The target is a SnoaL-like protein from Bacillales.

Target sequence: MSTQSNNLKVECTENCGNSPKKMLLKELSIAFAENKISFCMDWMTDDVVWDLIGDKQIQGKANFEKVLIQMQGRRALELHIHNIITHGNTGSVNGTLLLNDQQSVAFCDVYNFRGTVKNAKIKAITSYVIKIS

Starting nanobody (numbered sequentially, like the target): QVQLVESGGGLVQSGDSLRLSCTASGRISDIVTMGWYRQAPGKRRELVADIFIFGFTKYADSVKGRFTISRDNTKDTVYLQMNSLKPEDTAVYYCNAKDILLDKDYWGKGTQVTVSS

This is the structural model for those sequences.
């Protein structure tokens, strides 16, 4: 029952979508966990940088897309969003992912937008990921 | 260039366990996936398990629940814990790494795993 391959269980605090930018970051977190590549790509600048702290840096929208394509077929079972915080052109999301029955990670993603306007694209993502089981 | 070195293969009996390791060297900063494929005589090389960034994993159905892939903290070494081995698991096991920038696969030389009844 808990191993349904097509379903992501999502939990978020009551306040985690109460502004347009917070709603975007919630939707991006879900889309990443569900590997919805087109949605994720639509919000990235051409020169986006994805910095995986302690691992590697992925430079450019084309390379970002290649990483998402290589992630296909790997799905999380549960996404728990604890906090979404936004201020100016910066936002962050922290929470946990249950990757399978035996593995979970804690994460914090920091997003830098190209500006403060409503539809500003993301120019940088900094990810802190810690294995917790 | 990326070089992959496997270790840990051998001859064991049905029901035994083995642990394979693979260490990557060279330009490993661009590697996004590391894992294991196997090839039995007369068969195609097949994915056994791999591990992607953030720890996302994928397993072949035939090994799910018996094999576990993991990665060390430095991210240059992956392990395949193989429990409850069966004669059907007999194959050459190859380490594989995927490079985002070159869209290429890198392969180790392989290590033989033989499971006798």
């Amino acid at each position: 029952m808990s191993t349904q391959s097509n379903n992501l269980k999502v939990e978020c605090t009551e306040n985690c979508g109460n502004s347009p930018k917070k709603m975007l970051l919630k939707e991006l977190s879900i889309a990443f966990a569900e590997n919805k590549i087109s949605f994720c790509m639509d919000w990235m600048t051409d020169d986006v940088v994805w910095d995986l702290i302690g691992d590697k840096q992925i430079q450019g929208k084309a390379n970002f897309e290649k990483v998402l394509i290589q992630m296909q077929g790997r799905r999380a079972l549960e996404l728990h969003i604890h906090n979404i915080i936004t201020h100016g052109n910066t936002g962050s999301v922290n929470g946990t992912l249950l990757l399978n029955d035996q593995q979970s990670v804690a994460f914090c993603d920091v997003y830098n937008f190209r500006g403060t306007v409503k539809n500003a694209k993301i120019k940088a993502i900094t990810s802190y990921v810690i294995k917790i089981s | 260039q990326v070089q992959l070195v496997e270790s840990g293969g051998g001859l064991v009996q049905s029901g035994d366990s083995l642990r394979l390791s693979c260490t990557a060297s060279g330009r490993i900063s661009d590697i996004v996936t590391m894992g294991w494929y196997r090839q039995a005589p007369g068969k195609r090389r097949e994915l056994v398990a791999d591990i992607f960034i953030f720890g996302f994993t994928k397993y072949a159905d035939s090994v799910k629940g018996r094999f576990t892939i993991s990665r060390d903290n430095t991210k240059d070494t992956v392990y395949l814990q193989m429990n409850s081995l069966k004669p059907e698991d007999t194959a050459v096991y190859y380490c594989n790494a995927k490079d985002i920038l070159l869209d290429k696969d890198y392969w180790g030389k392989g290590t033989q795993v033989t499971v006798s009844s």

All structures and changes in binding described here are computational predictions rather than experimental observations.

## Round 1: Positions 32 and 33

Val32→Tyr + Thr33→Ile, in the binder's CDR1, is predicted to be beneficial. Valine lies against only target Lys56, whereas tyrosine also reaches target Ile58 and Val67, plausibly covering more nonpolar surface. Ile33, like the threonine, only grazes target Gln70 and Arg74. The pair is carried forward as the template, the best design so far.

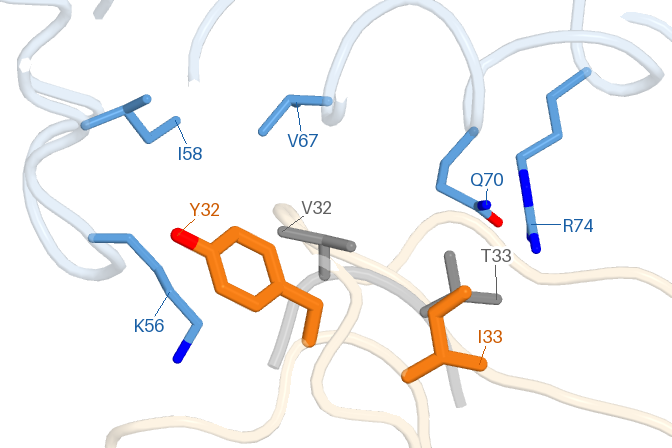
Val32→Tyr + Thr33→Ile beside target Lys56, Ile58, Val67, Gln70 and Arg74, with old side chains gray, new ones orange and target residues blue. Throughout, dashed lines are the polar contacts of just the one model drawn; the description keeps to bonds found in a majority of the models.

## Round 2: Positions 32 and 50

Tyr32→Phe + Asp50→Trp is predicted to be strongly deleterious. The variant cannot be placed reliably, so its contacts are unknown. Phenylalanine removes only a hydroxyl, while tryptophan eliminates a CDR2 salt bridge to target Arg74 and adds bulk, making it the likelier cause.

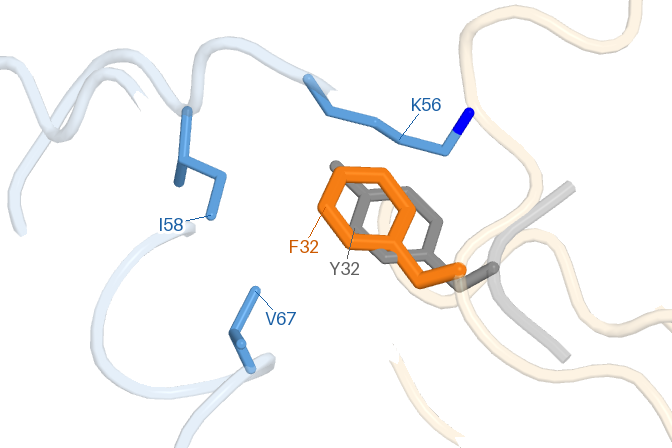
Tyr32→Phe beside target Lys56, Ile58 and Val67.

## Round 3: Positions 32, 33, 56 and 57

For Tyr32→Asp + Ile33→Asn + Phe56→Trp + Thr57→His, the predicted effect is deleterious. Binder Asp32 forms a salt bridge with target Lys56 but abandons Ile58 and Val67, and two CDR1 backbone hydrogen bonds to Lys56 disappear. In CDR2, Trp56 gains contact with target residues 74 to 76, and His57 bonds to target Asn100. These gains apparently cannot offset the disruption of CDR1.

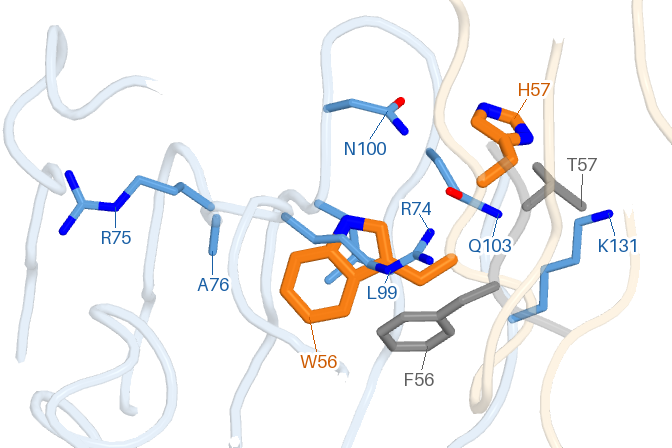
Phe56→Trp and Thr57→His near target Arg74, Arg75, Ala76, Leu99, Asn100 and Gln103.

## Round 4: Positions 50 and 57

Asp50→Tyr + Thr57→Arg is also predicted to be deleterious. The binder adopts a different pose, with Tyr50 against target Met23 and Glu27 and Arg57 making no stable contact. The salt bridge to target Arg74 and the hydrogen bond to target Gln103 are gone. Both replacements of binder Asp50 accompany loss of the original pose, suggesting that its charge helps orient the nanobody.

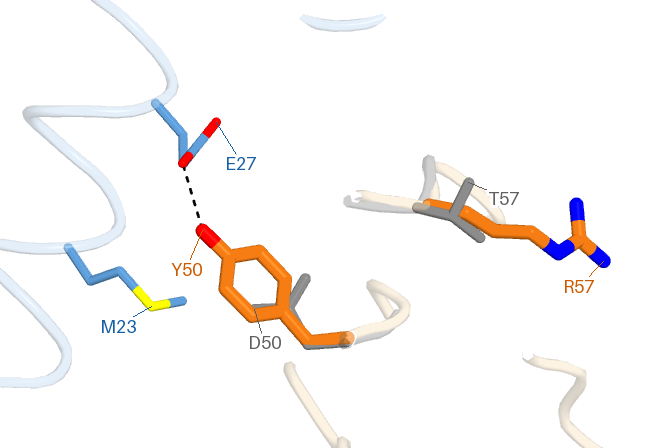
Asp50→Tyr + Thr57→Arg near target Met23 and Glu27, with the old binder laid onto the new pose.

## Round 5: Positions 31, 52 and 54

The combination Ile31→Val + Phe52→Leu + Phe54→Ser is predicted to be strongly deleterious. No dependable pose emerges. In the template, binder Phe52 rests on target Gln70, Met71 and Arg74, and Phe54 on target Leu52, Ser127 and Val129. Shrinking both may remove too much nonpolar contact at once.

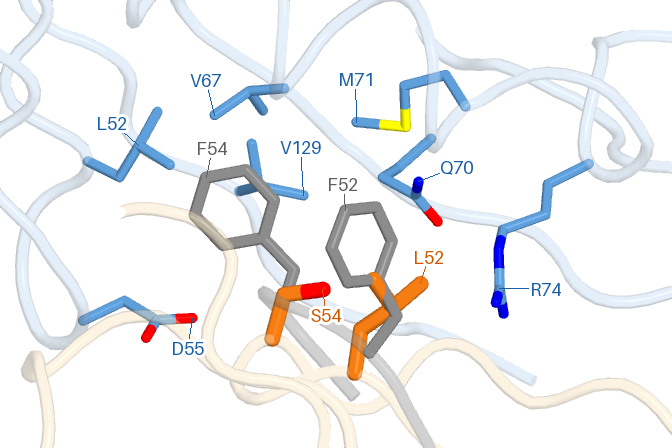
Phe52→Leu and Phe54→Ser, laid onto the earlier pose, near target Leu52, Asp55, Val67, Gln70, Met71, Arg74 and Val129.

## Round 6: Positions 28, 52 and 55

Ile28→Thr + Phe52→Leu + Gly55→Ile is predicted to be beneficial and becomes the template. Binder Leu52 keeps the phenylalanine's partners, so this mutation is unlikely to explain round 5 by itself. Ile55 places a hydrophobic side chain on target Leu52 and Val129 where glycine offered none, and Thr28 gains a backbone hydrogen bond to target Lys56. Either addition could contribute.

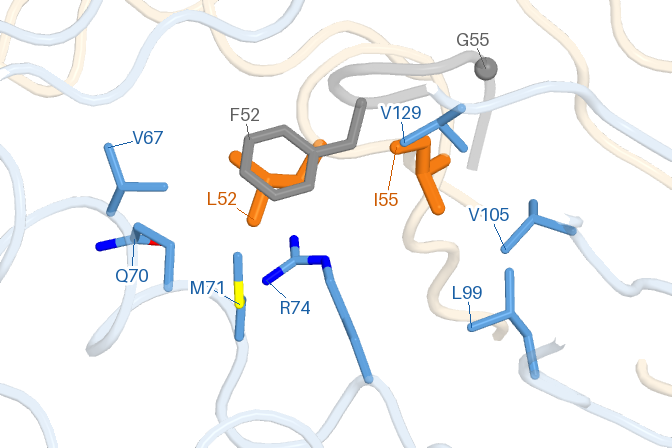
Phe52→Leu and Gly55→Ile near target Val67, Gln70, Met71, Arg74, Leu99, Val105 and Val129.

## Round 7: Positions 28, 30, 31 and 54

Thr28→Ala + Asp30→Glu + Ile31→Val + Phe54→Tyr is predicted to be neutral, and the template stands. Binder Ala28 and Glu30 make no lasting contact, while Val31 preserves the backbone bond to target Lys56. Tyr54 stays on target Leu52 and Asp55 and hydrogen-bonds to the backbone of Val129 instead of resting against it, apparently an even exchange.

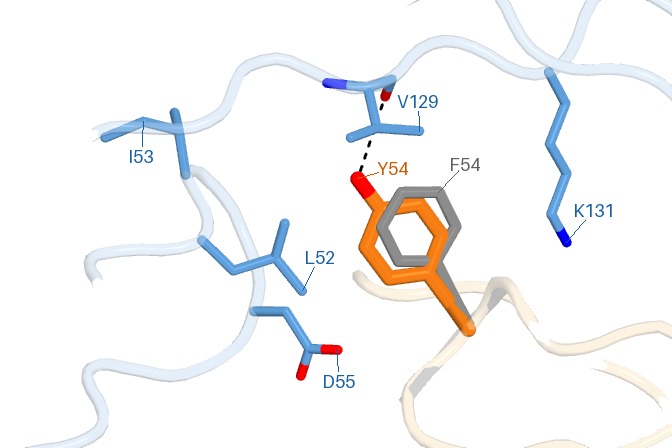
Phe54→Tyr beside target Leu52, Ile53, Asp55, Val129 and Lys131.

## Round 8: Positions 53 and 55

A neutral outcome is likewise predicted for Ile53→Leu + Ile55→Phe, which is not retained. Binder Leu53 extends from target Leu52 to Asp55 and Lys56. Phe55 keeps target Val129 and trades Leu52 for Val105 and Lys131, while binder Phe54 loses target Leu52 and Val129. The neighbouring rings may compete for one surface.

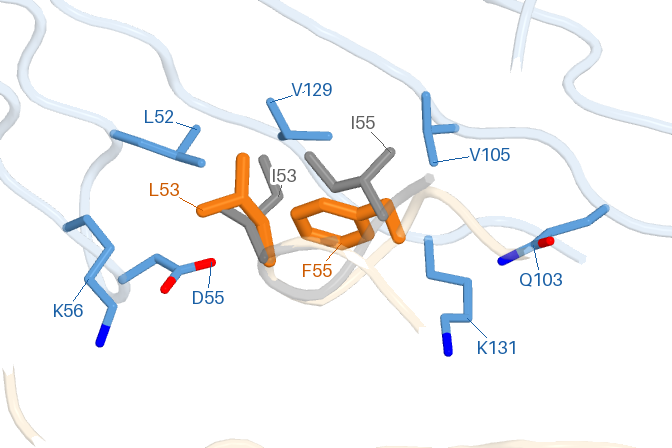
Ile53→Leu + Ile55→Phe near target Leu52, Asp55, Lys56, Gln103, Val105, Val129 and Lys131.

## Round 9: Positions 31 and 100

Ile31→Glu + Ile100→Val is predicted to be strongly deleterious. Although glutamate could in principle pair with target Lys56, it hardly reaches it, and the backbone bonds from binder positions 29 and 31 both vanish. In CDR3, Val100 exchanges target Val67 for Lys66. A nonpolar residue at 31 may be needed to hold CDR1 in shape.

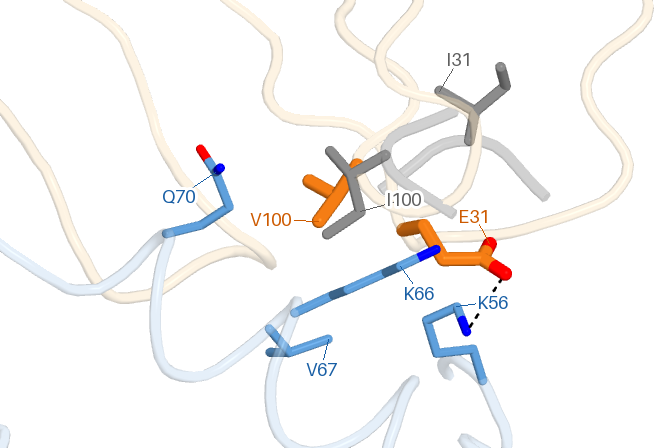
Ile31→Glu + Ile100→Val near target Lys56, Lys66, Val67 and Gln70.

## Round 10: Positions 29 and 56

Ser29→Leu + Phe56→Gly is predicted to be deleterious. Binder Leu29 retains the backbone bond to target Lys56. Gly56, however, has only a backbone bond to target Arg74 in place of a ring lying against target Phe32, Met71, Arg74 and Leu99, and binder Ile55 loses its nonpolar partners too. Uncovering this greasy patch probably explains the result.

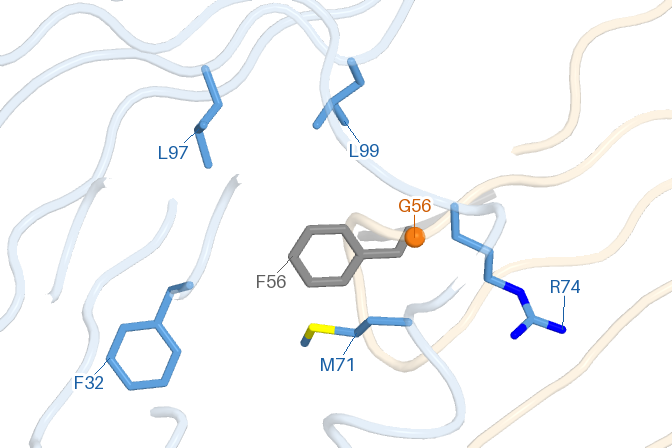
Phe56→Gly near target Phe32, Met71, Arg74, Leu97 and Leu99.

## Round 11: Positions 53 and 54

Ile53→Leu + Phe54→Gly is predicted to be beneficial, giving a new template. Binder Leu53 adds target Trp50 and Lys56 to the existing contact with Leu52, whereas Gly54 gives up all of the phenylalanine's stable contacts. Glycine may give the loop room to seat its neighbours. Unlike in round 5, binder Ile55 is present to cover target Leu52 and Val129, which could make the ring dispensable.

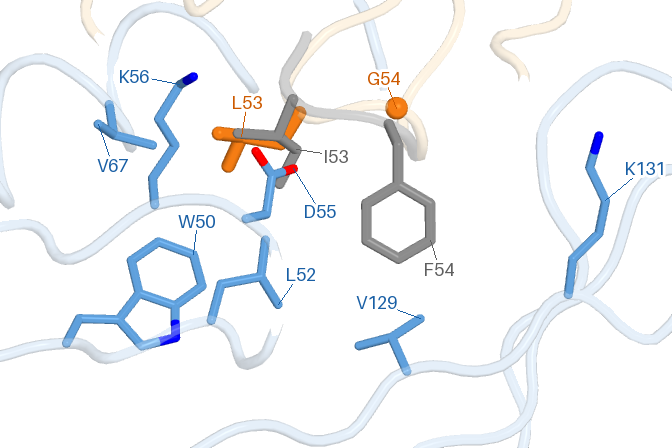
Ile53→Leu + Phe54→Gly near target Trp50, Leu52, Asp55, Lys56, Val67, Val129 and Lys131.

## Round 12: Positions 28 and 33

The prediction for Thr28→Asp + Ile33→Trp is strongly deleterious. In this template binder Ile33 sits against target Gln70, but the larger tryptophan only brushes Gln70 and Arg74. Binder Phe56 also trades its packing on Arg74 for a backbone bond, and Asp28 finds no partner. Poor accommodation of the indole is plausible, though the contact changes are modest for so large an effect.

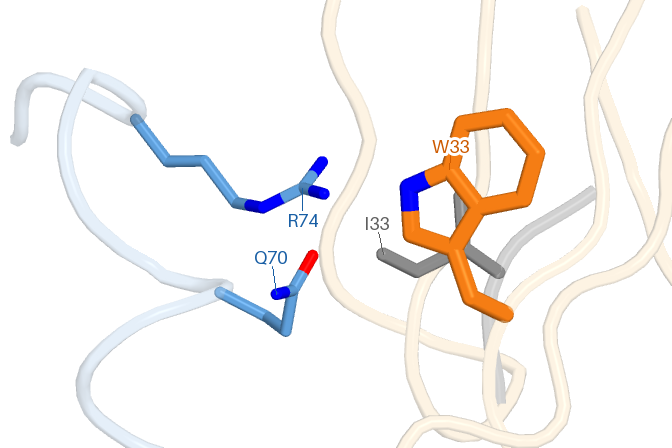
Ile33→Trp beside target Gln70 and Arg74.

## Round 13: Positions 29 and 55

Ser29→Tyr + Ile55→Gly is predicted to be strongly deleterious. Binder Tyr29 keeps the backbone bond to target Lys56, but Gly55 leaves target Leu52 and Val129. With glycine at both 54 and 55, the loop has no side chain there to cover these strand residues, the probable source of the loss.

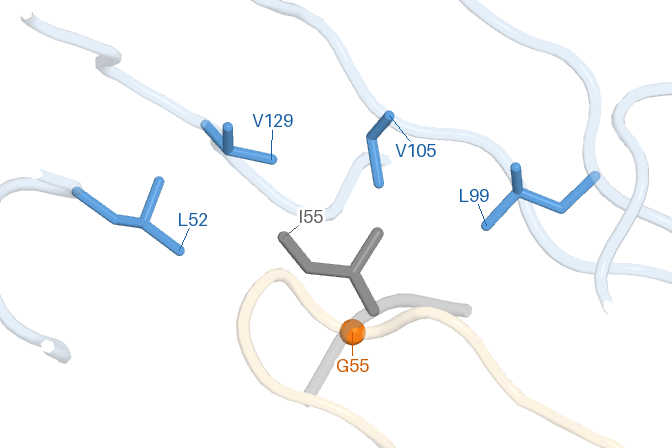
Ile55→Gly near target Leu52, Leu99, Val105 and Val129.

## Round 14: Positions 31, 100, 102 and 105

Ile31→Val + Ile100→Val + Leu102→Glu + Asp105→Glu is predicted to be beneficial, and all four enter the template. Binder Val31 maintains its backbone bond to target Lys56, Val100 keeps target Gln70 but loses Val67, and neither CDR3 glutamate makes a stable contact. Apart from binder Ile55 reaching target Leu99, the contacts do little to explain the gain. The acceptance of Val100 points to Glu31 as the main liability in round 9.

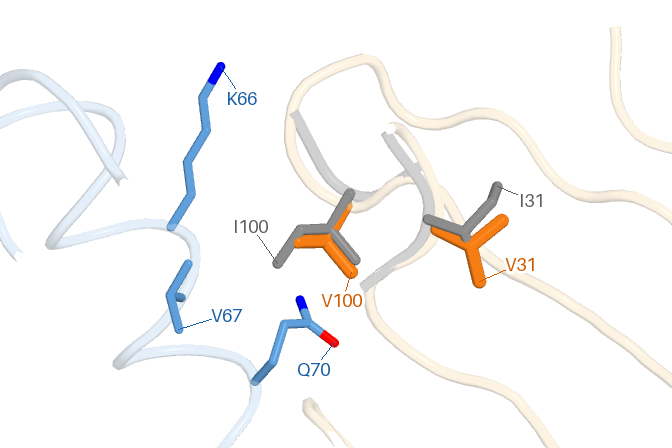
Ile31→Val and Ile100→Val, with target Lys66, Val67 and Gln70.

## Round 15: Positions 33 and 55

Ile33→Phe + Ile55→Pro is predicted to be strongly deleterious. The pose shifts, binder Phe33 loses target Gln70, and Pro55 keeps target Val129 but not Leu52 or Leu99. Hydrogen bonds to target Lys56 and Asn100 are also lost. Both an oversized ring at 33 and proline's constraint on the CDR2 backbone may be responsible.

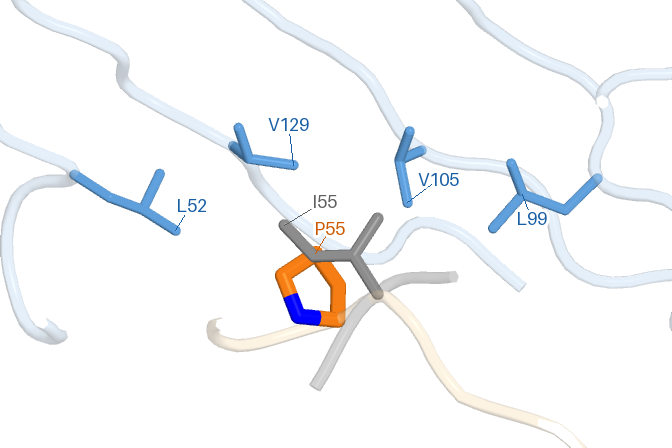
Ile55→Pro near target Leu52, Leu99, Val105 and Val129.

## Round 16: Positions 33 and 59

A deleterious effect is predicted for Ile33→Val + Tyr59→Thr. The shorter valine only skims target Gln70, threonine loses the tyrosine's hydrogen bond to target Gln103, and binder Thr57 releases target Asn100. Either mutation could be responsible.

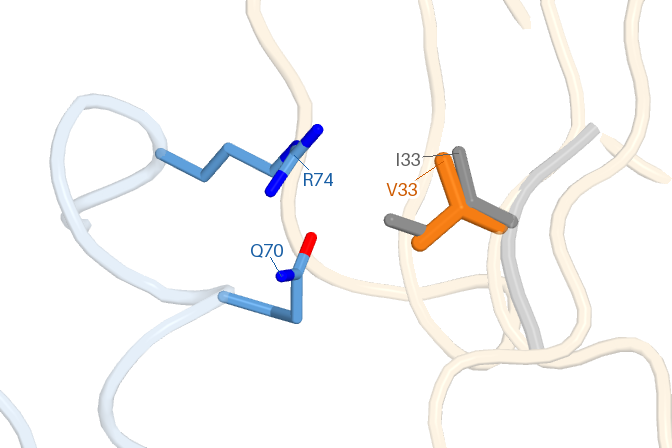
Ile33→Val beside target Gln70 and Arg74.

## Round 17: Positions 29, 56 and 101

Ser29→Gln + Phe56→Glu + Leu101→Thr is predicted to be strongly deleterious. Binder Glu56 stays beside target Arg74 but forms no salt bridge and leaves Met71 and Leu99, a nonpolar setting ill suited to a carboxylate. Binder positions 29 and 31 lose their backbone bonds to target Lys56, and Thr101 no longer rests on target Lys66, although its backbone still bonds there.

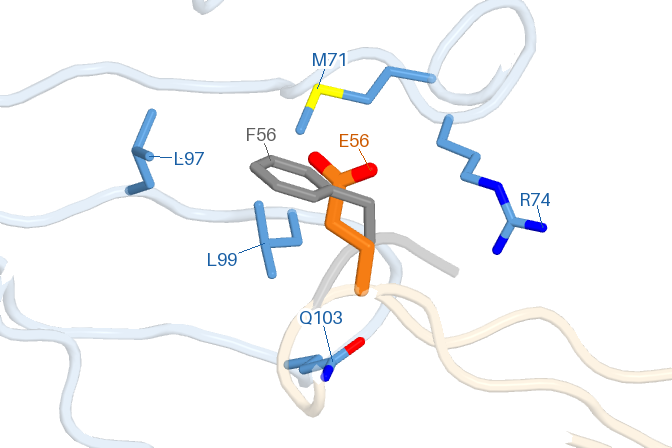
Phe56→Glu near target Met71, Arg74, Leu97, Leu99 and Gln103.

## Round 18: Positions 28 and 59

Thr28→Met + Tyr59→Gly is predicted to be neutral and is not adopted. Binder Met28 gains a backbone bond to target Lys56, while Gly59 forfeits the bond to target Gln103. Unless these cancel, Tyr59 is dispensable, which would implicate Val33 in round 16.

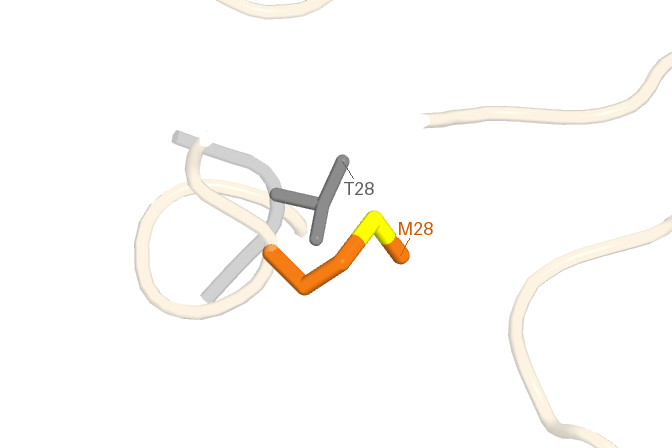
Thr28→Met, with no target residue close enough to be drawn.

## What the target asks of a binder

The best design is the template from round 14, which includes the mutations of rounds 1, 6 and 11. It has a confidently modelled interface and is predicted to bind far better than the starting nanobody.

Final sequence: QVQLVESGGGLVQSGDSLRLSCTASGRTSDVYIMGWYRQAPGKRRELVADILLGIFTKYADSVKGRFTISRDNTKDTVYLQMNSLKPEDTAVYYCNAKDVLEDKEYWGKGTQVTVSS

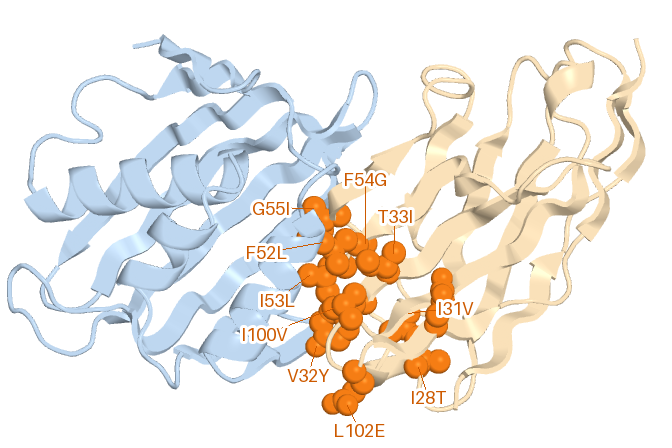
The final complex, with the target pale blue, the binder pale orange and side chains that differ from the start as orange spheres.

Because mutations were always combined, preferences at single positions remain inferences. The predictions favor a hydrophobic CDR2, with binder Leu52, Leu53, Ile55 and Phe56 covering target Trp50, Leu52, Met71, Leu99 and Val129. Binder position 54 can be glycine when 55 supplies a substantial nonpolar side chain, and Asp50 is best kept for its salt bridge to target Arg74.

In CDR1, they favor backbone bonds from positions 29 and 31 to target Lys56, with valine or isoleucine at 31, tyrosine at 32 to reach target Ile58 and Val67, and isoleucine at 33 against target Gln70. In CDR3, Val100 and Leu101 lie along the target helix bearing Asn63, Lys66 and Gln70. Binder positions 28 and 59 appear more permissive.

The predictions disfavor aromatic residues at binder positions 33 and 50, glycine or proline at 55, and replacement of Phe56. They also disfavor acidic residues at 31, 32 or 56, where a nearby positive charge on the target seems a poor substitute for nonpolar packing.